# Interface mutations in a minibinder against protein-disulfide isomerase

On its target, a protein-disulfide isomerase from Rhodospirillales, the binder covered a surface made up of a β-strand edge, neighbouring helices and several loops. The binder was a 65-residue miniprotein with two helices and a loop at each end.

Target sequence: MVNRPHLVYFADPMCSWCWGFAPVIKAIRAEFADRLPIRLVLGGLRPGTTKPMDGAAKAGMRSHWDHVHTASGQMFDHKFFDRPVFIYDTEPACRAVVLARRDSMDLALDMLDAVHHAFYAENQDVTSTAVLAKIYASIDGDEAMFRNIFSDPELIAETRQDFYISQQTGVTGFPTLIAGTGADAAFSLVTQGYQGPQKILPALTTWWQRTEAEAVSP

Starting binder sequence: LLKGKDFFLDDKEQKFKEESDKLMKKLRKKLKEEGIDDMDIDFIVDDVRYKLYKENGMDSYPASI

Backbone model:
């Protein structure tokens, strides 16, 4: 339990609206830094999927990516849809971010952003351990250690615990951002879904200032 | 644990969101009963929800599956 104002960000590395939301998270981190720390929880959009995408799923996803681009400006490499077979299993990328979290929450957030970019902007297969290891190295992670522990049962269990926390919190989709004062166990819903930085940053600033004023006032 | 409406939805928008969520749950159930694959269901539901939000002038975008 965090005893001060903080955010909890429920996200998935292979969620397109989370890619759209990545600049907002970056802006929050830049504006608030340690004054409003972010706890990242990996939601598990569709972990353990084994069935390849069919043509209907690809068409739906392409339309979905266009909506995210229009709203957020984030770029997508549509050559993804030329892949003849792709199994959209979101667990390995989630696990990679949880592995980074063992080092620090800042590294977890950096890893989330790097995986988003690799998948959506660069058409890299982020379900592949080898690809994820290289991404981890690109943010100054220890690639050999990553490869050595990625299959550890304790890491897999920690990742599944994140999925459970998301479900028990009542999160029904991603991105979801909630704010806690630290004075109790209650959280305010900042957004359930995409909102741009022009709305999020001022609203969080107002909430943060009010929350800090109440904490100082006896 | 979660309380209240999100920072950006007024009371009308919050009611719309709640009714939309109920409708999507029903649609999801119907598609599953028809034997449609889970991933196809996810994209159908998201597309319908996105269109409903747009048609009703919502400022926000719904959370993705």
């Amino acid at each position: 339990m965090v005893n001060r104002p903080h955010l909890v960000y429920f996200a998935d590395p292979m969620c397109s609206w989370c890619w759209g939301f990545a600049p907002v998270i970056k802006a929050i981190r830049a504006e608030f830094a340690d004054r409003l720390p972010i706890r990242l929880v990996l939601g598990g959009l569709r972990p353990g999927t084994t069935k390849p995408m069919d043509g209907a799923a690809k068409a739906g996803m392409r339309s979905h990516w266009d909506h995210v681009h229009t709203a957020s400006g984030q770029m997508f490499d549509h050559k993804f849809f030329d892949r003849p077979v792709f199994i959209y299993d979101t667990e390995p990328a989630c696990r990679a971010v949880v592995l980074a979290r063992r080092d620090s929450m800042d590294l977890a957030l950096d890893m989330l952003d790097a995986v988003h970019h690799a998948f959506y902007a660069e058409n890299q297969d982020v379900t592949s351990t080898a690809v994820l290891a290289k991404i981890y190295a690109s943010i100054d992670g220890d690639e050999a250690m990553f490869r050595n522990i990625f299959s550890d049962p304790e890491l897999i269990a920690e990742t599944r615990q994140d999925f459970y926390i998301s479900q028990q919190t009542g999160v029904t989709g991603f991105p979801t951002l909630i704010a806690g004062t630290g004075a109790d166990a209650a959280f305010s819903l900042v957004t359930q879904g995409y909102q741009g930085p022009q709305k999020i940053l001022p609203a969080l600033t107002t909430w943060w200032q009010r929350t800090e004023a109440e904490a100082v006032s006896p | 644990l979660l309380k209240g409406k999100d920072f950006f939805l007024d009371d009308k928008e919050q009611k719309f969101k709640e009714e939309s969520d109920k409708l999507m749950k029903k649609l999801r159930k119907k598609l599953k009963e028809e034997g449609i694959d889970d991933m196809d269901i996810d994209f159908i539901v998201d597309d319908v929800r996105y269109k409903l939000y747009k048609e009703n002038g919502m400022d926000s975008y719904p959370a993705s599956i």

All structures and effects on binding described here were computed, not measured in a laboratory. Each trial introduced a pair of binder mutations into the parent, the best design up to that point, and was compared with it.

## The N-terminal loop and helix 2

In trial 1, applying F7Y+M39Q was predicted to weaken binding. In the N-terminal loop, Y7 kept contact with target W207 and hydrogen-bonded to R210, but lost the packing and backbone hydrogen bonds to target L189 and V190. In helix 2, M39 had nestled against target R46, M53, A57 and Y88, a patch that the polar Q39 only grazed. Either loss could have been responsible, and the parent was kept.

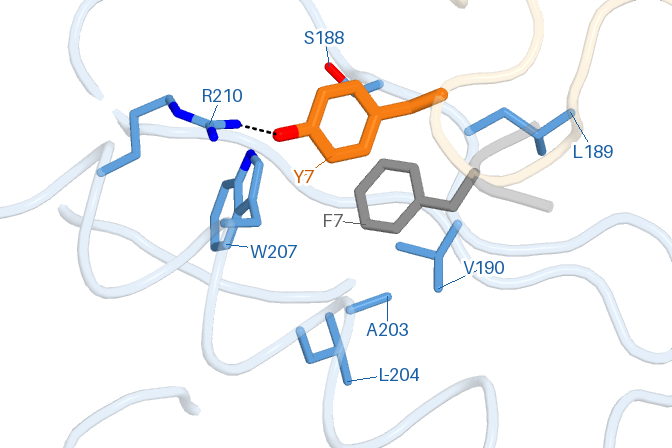
F7Y near target L189, V190, W207 and R210, with the old side chain gray, the new one orange and target residues blue. Here and below, any dashes link polar atoms that lie close in one sampled model; the text goes by what most predictions agree on, which may be fewer bonds.

For the D6K+F8L variant of trial 2, predicted binding stayed about the same. Binder K6 traded packing against target L189 and T191 for a backbone hydrogen bond with L189. L8 left target Q195, K199 and I200 for S188, L204 and W207, retaining V190 and A203. The loop apparently found a comparable hydrophobic fit, and neither mutation was adopted.

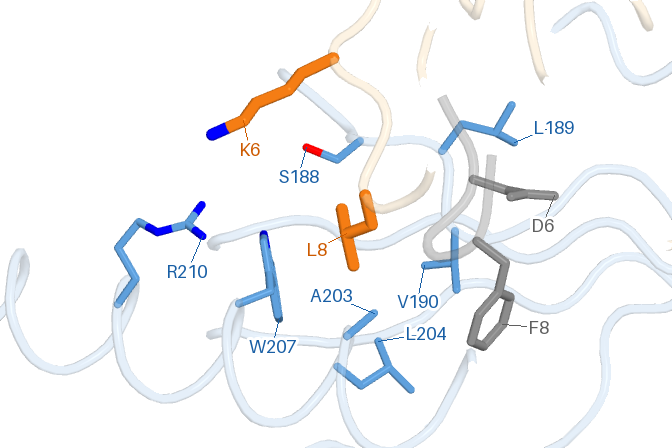
F8L and D6K near target L189, V190, L204 and W207, with the old binder laid onto the new pose.

Trial 3 gave L2W+D37T, a variant expected to bind about as well as the parent, which was retained. The larger W2 lost target T169 but kept I178 and spread over V171, F187, S188 and L189. In the loop before helix 2, T37 gave up the salt bridge to target K51. Either that bridge mattered little or the new packing offset its loss.

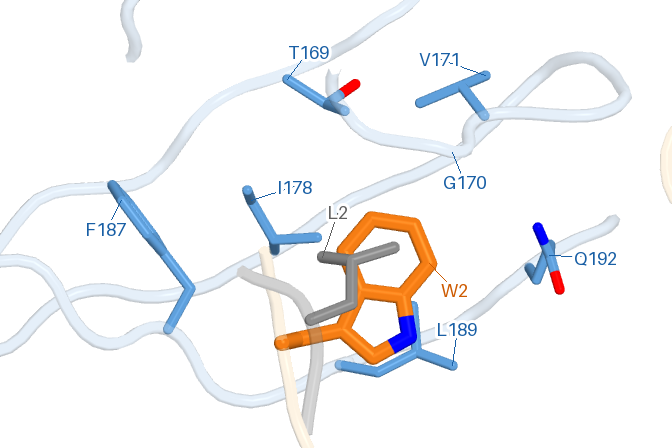
L2W near target T169, V171, I178, F187 and L189.

For modelled binding, L2H+Y50D in trial 4 was harmful, and it was discarded. Binder L2 had rested against target T169 and I178, and Y50 of helix 2 against target H67; neither replacement held a steady contact. Binder Y61 also shifted toward target G193 and Q195, losing W17, A71 and its backbone hydrogen bond with Y194. The cost may therefore have been partly indirect.

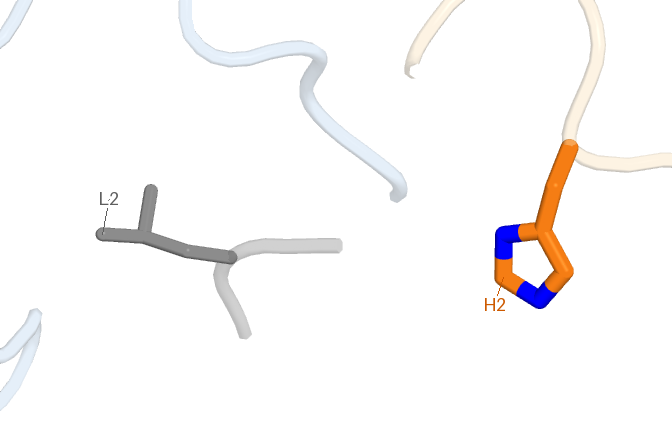
L2H, with the old binder laid onto the new pose and no target residue close enough to be drawn.

K3T+D40Y, in trial 5, left predicted binding essentially as it was, and the parent stood. T3 preserved the hydrogen bond to target F187, a backbone interaction that did not require lysine. Y40 removed a negative charge near target D54 but lost the hydrogen bond to the backbone of target A57, effects that may have cancelled.

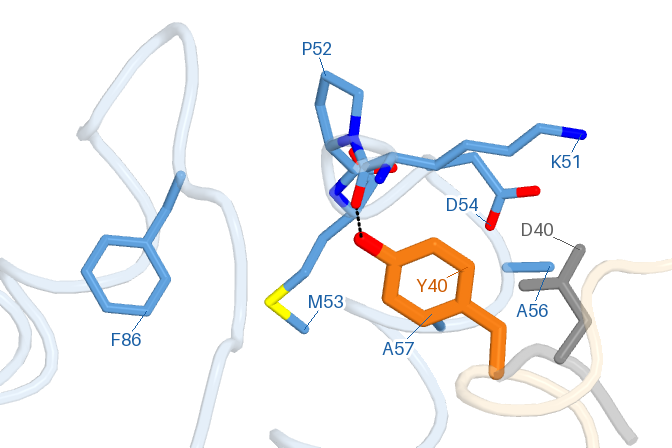
D40Y near target D54, A56 and A57.

When F8D+M39I was applied in trial 6, computed binding weakened, so the pair was dropped. Binder F8 had lain across target V190, Q195, K199, I200 and A203, whereas the charged D8 reached only K199. I39 merely brushed target R46. Although hydrophobic, branched isoleucine seemingly lacked methionine's reach, but its effect could not be separated from that of F8D.

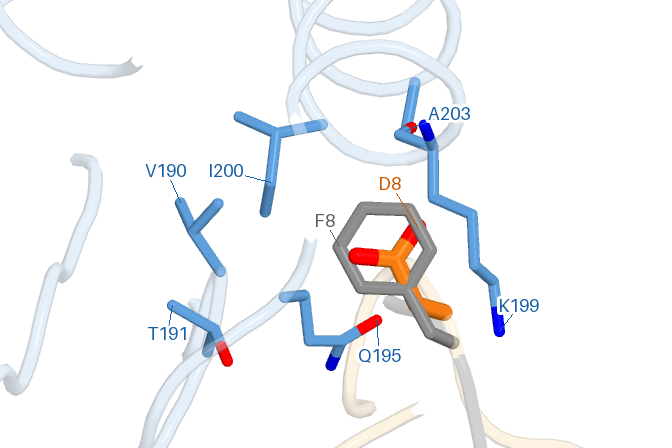
F8D near target V190, Q195, K199, I200 and A203.

## The terminal loops and charged contacts

For the M39R+A63G variant of trial 7, binding was predicted to deteriorate. R39 hydrogen-bonded to the backbone of target K51 and P52 in place of methionine's packing. In the C-terminal loop, A63 had fitted against target G173, F174 and Q192, while G63 made only glancing contacts. Both mutations removed nonpolar contact, a plausible cause, and neither was kept.

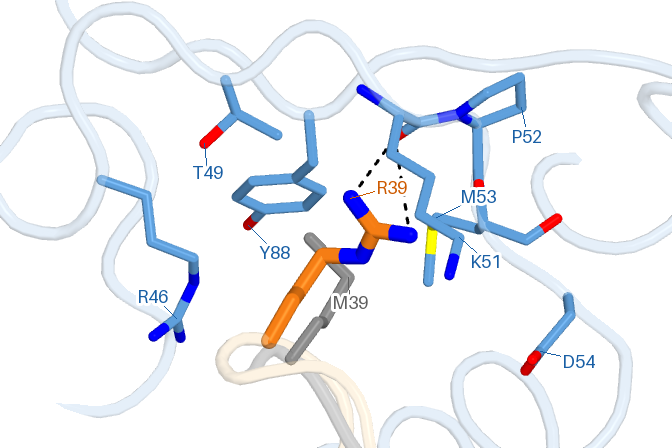
M39R near target R46, K51, P52, M53 and Y88.

Trial 8 produced D42G+A63K, which was expected to bind worse and was set aside. G42 abolished the salt bridge from helix 2 to target R46, and glycine also tends to destabilize helices. K63 gained a hydrogen bond to target T172 but no longer lay against F174, suggesting that a long side chain could not sit where alanine had.

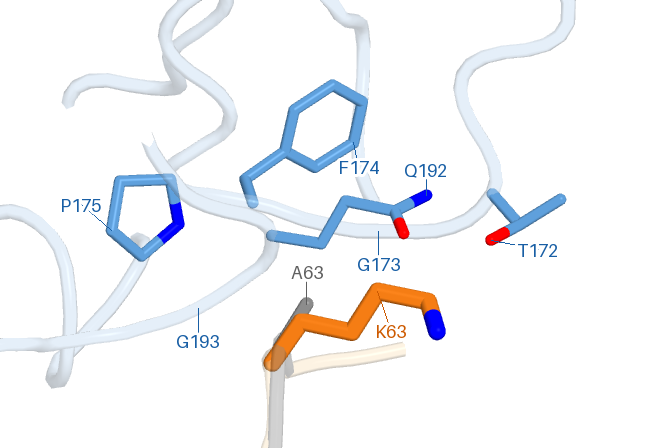
A63K near target T172, G173, F174 and Q192.

For predicted binding, L1D+D6G in trial 9 was of little consequence, and the parent remained. D1 lost a backbone hydrogen bond with target F187. G6 only skimmed target L189 and V190, where aspartate had leaned on L189 and T191. These contacts appeared dispensable, although new packing between binder F7 and target A203 may have compensated.

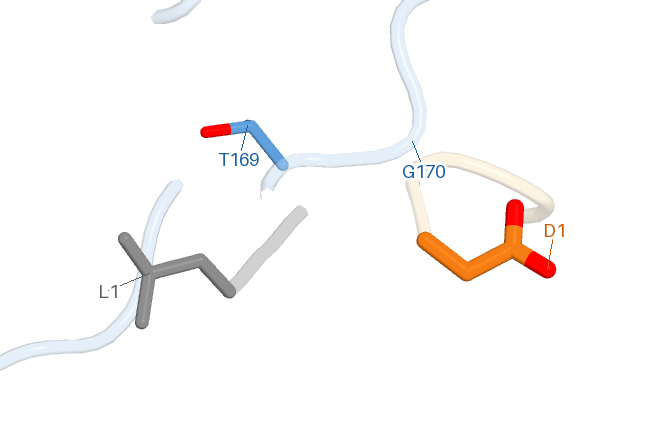
L1D near target T169 and G170, with the old binder laid onto the new pose.

D37Q+D59Y, in trial 10, weakened modelled binding and was rejected. These binder loop aspartates had formed salt bridges with target K51 and K199, respectively, and their neutral replacements scarcely reached the target. Binder F43 also lost target A57. Because trial 3 had tolerated losing the K51 bridge, D59Y was the likelier cause.

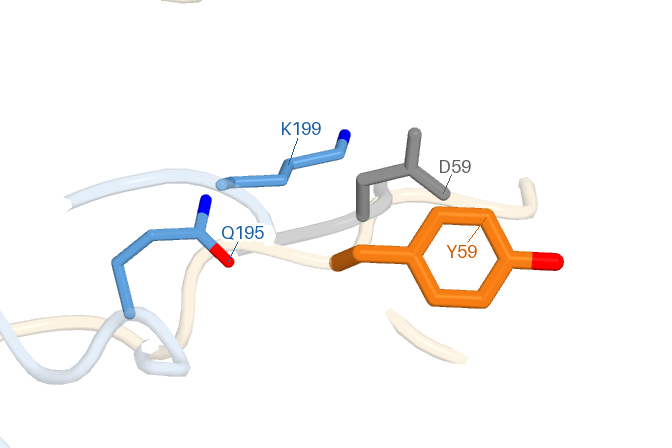
D59Y near target Q195 and K199.

## The strand edge and its surroundings

With D6E+D46E applied in trial 11, binding was predicted to strengthen. E6 kept target L189 and T191 and extended to Q192, hydrogen-bonding to its backbone. In helix 2, E46 lay against target H64 as aspartate had, and binder F7 gained target S188. Glutamate's extra reach may have helped, though neither mutation was tested alone. This variant became the parent.

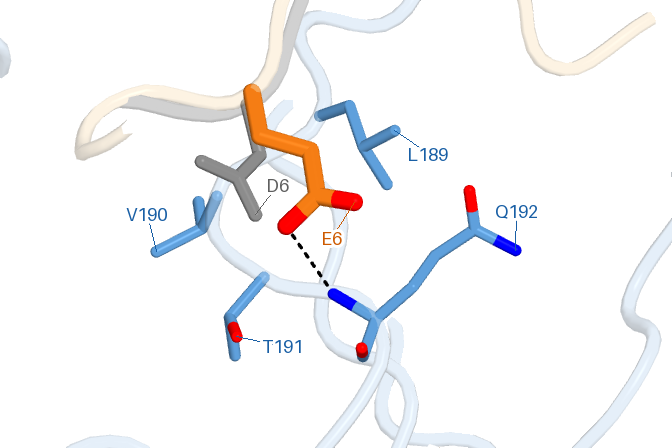
D6E near target L189, T191 and Q192.

For the L1E+E6N variant of trial 12, computed binding was largely unchanged, and the parent was kept. E1 lost target T169, and N6 retained only target L189. Meanwhile, binder K5 gained a backbone hydrogen bond with target L189, and F7 reached target A203 and L204. The contact between E6 and target Q192 thus seemed replaceable.

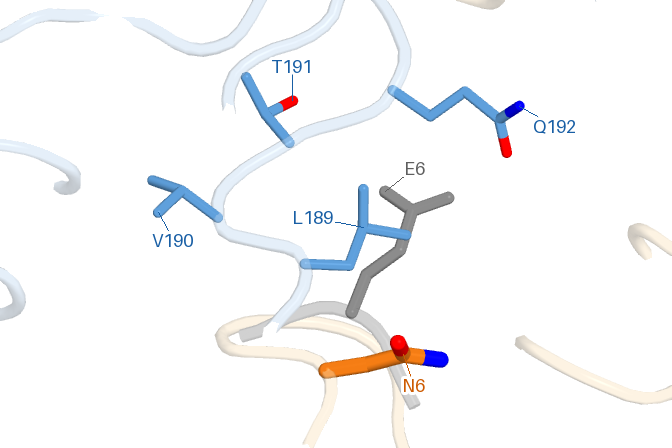
E6N near target L189, T191 and Q192.

Trial 13 yielded K17Y+P62N, which was predicted to bind worse and was not carried forward. Binder K17, in helix 1, had lightly touched target Q192, and Y17 made no stable contact. Binder position 62 stayed marginal, so direct contacts explained little. Nearby, the backbone hydrogen bond with target F174 moved from binder S64 to A63, which lost its packing there. Removing the rigid proline may have shifted the loop.

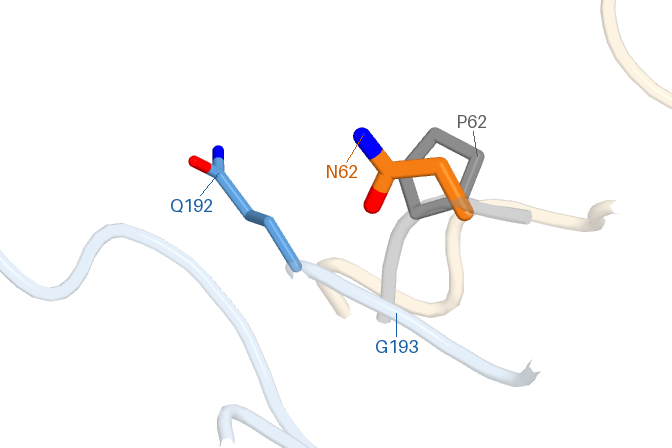
P62N near target Q192 and G193.

For predicted binding, F8T+D40N in trial 14 was beneficial. T8 exchanged broad aromatic packing for hydrogen bonds to target Q195 and the V190 backbone. N40 replaced a like-charge approach to target D54 with a hydrogen bond, kept its bond to the A57 backbone and settled against A56 and A57. Elsewhere, binder E13 gained a salt bridge with target K199, and binder E6 and S60 engaged target Q195. Better polar pairing at either site could explain the gain, and both mutations entered the parent.

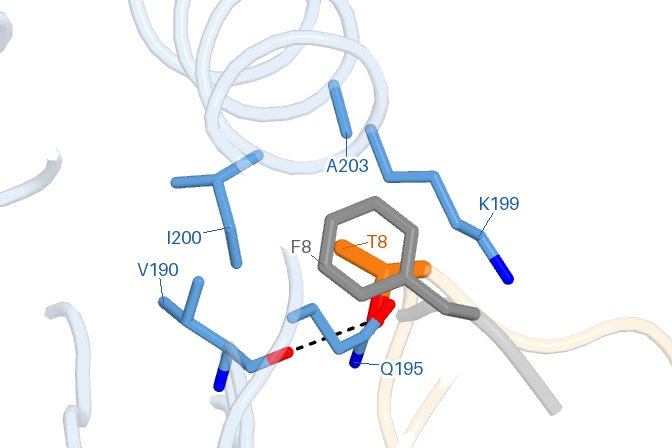
F8T near target V190, Q195 and K199.

## The target's helical faces and adjoining strand

K3S+F43K, in trial 15, greatly weakened predicted binding and was discarded. The variant could not be placed reliably on the target, so its contacts were unknown. In the parent, K3 had met target A186 and F187, and F43 of helix 2 had covered target A57, G60, M61 and H64. Since position 3 had tolerated threonine, the likelier cause was replacing an aromatic ring with a charge on this largely nonpolar face.

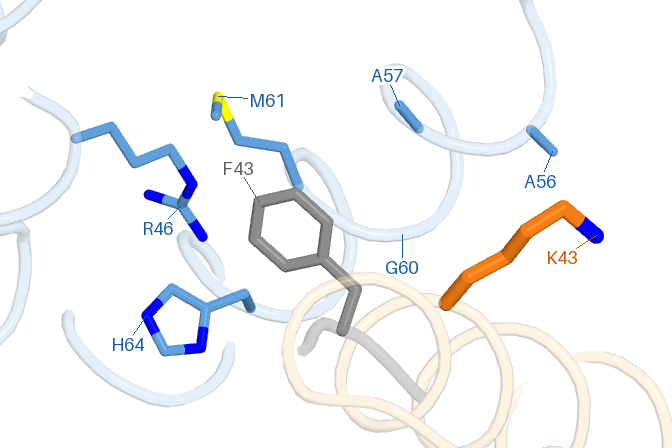
F43K near target A57, G60, M61 and H64, with the variant laid onto the earlier design's pose.

When E6T+T8G was applied in trial 16, binding was expected to remain much the same, and the parent stayed. T6 touched only target T191. G8 lost threonine's hydrogen bonds but formed one from its backbone to target K199. The loop again seemed able to exchange polar contacts at little cost.

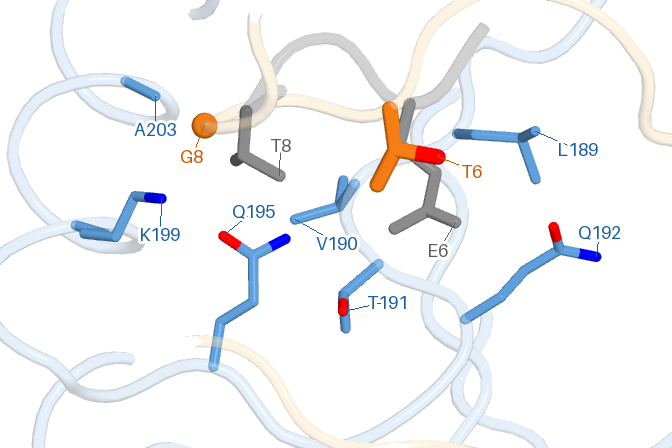
E6T and T8G near target T191, Q192, Q195 and K199.

For the F7M+I65V variant of trial 17, predicted binding improved, and both mutations were kept. M7 retained target S188, V190, W207 and the backbone hydrogen bond with L189, but no longer packed against L189 or A203. The C-terminal V65, like isoleucine, only grazed target L45, T172 and G173. Binder T8 gained target K199, while E6 lost its bond to target Q195. These contacts did not clearly explain the improvement.

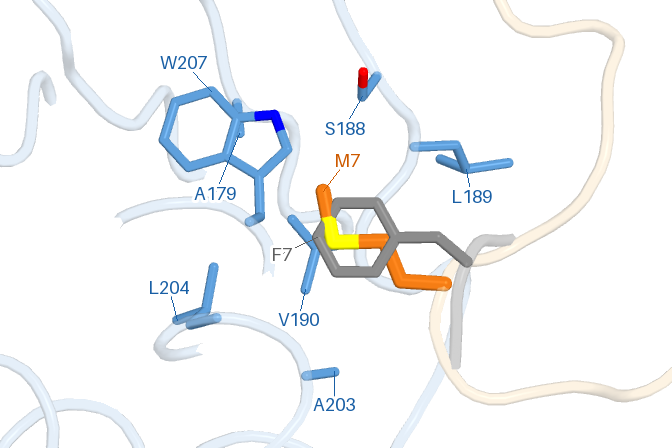
F7M near target S188, L189, V190 and W207.

## The interface as a whole

The best design carried D6E+F7M+F8T+D40N+D46E+I65V. It was predicted to bind far better than the starting design, with a confidently modelled interface.

Final binder sequence: LLKGKEMTLDDKEQKFKEESDKLMKKLRKKLKEEGIDDMNIDFIVEDVRYKLYKENGMDSYPASV

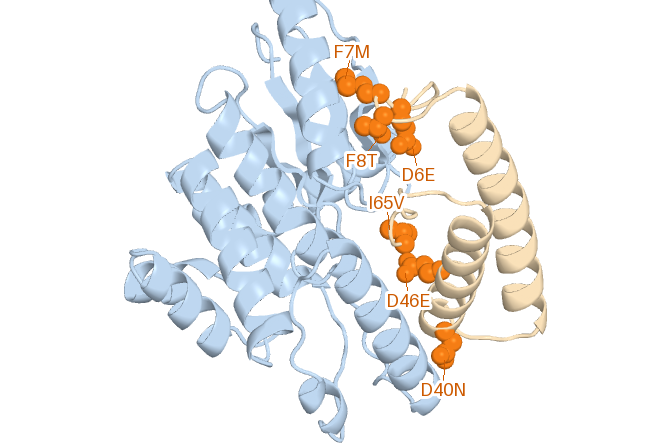
The final complex, with the target pale blue, the binder pale orange and side chains that differ from the start as orange spheres.

Because mutations came in pairs, preferences at single positions remained inferences. On binder helix 2, the predictions favored a flexible, nonpolar M39 against target M53 and Y88, an aromatic F43 over target G60 and M61, and a neutral, hydrogen-bonding N40 beside target D54. An acidic D42 paired with target R46, while binder E46 and Y50 lay against target H64 and H67.

In the binder's N-terminal loop, they favored a hydrophobic residue at position 7 with its backbone paired to target L189. E6 and T8 accompanied gains but appeared replaceable, and positions 1 to 3 tolerated some variation. In the binder's C-terminal loop, they favored an acidic D59 near target K199, an aromatic Y61 against target W17 and Y194, and P62 followed by a small A63, with the S64 backbone bonded to target F174.

The changes to avoid, on these predictions, were a charge at binder position 43 above all, polar or branched residues at 39, loss of the acids at 42 and 59, and mutations that broke the backbone pairing of binder positions 7, 61 or 64.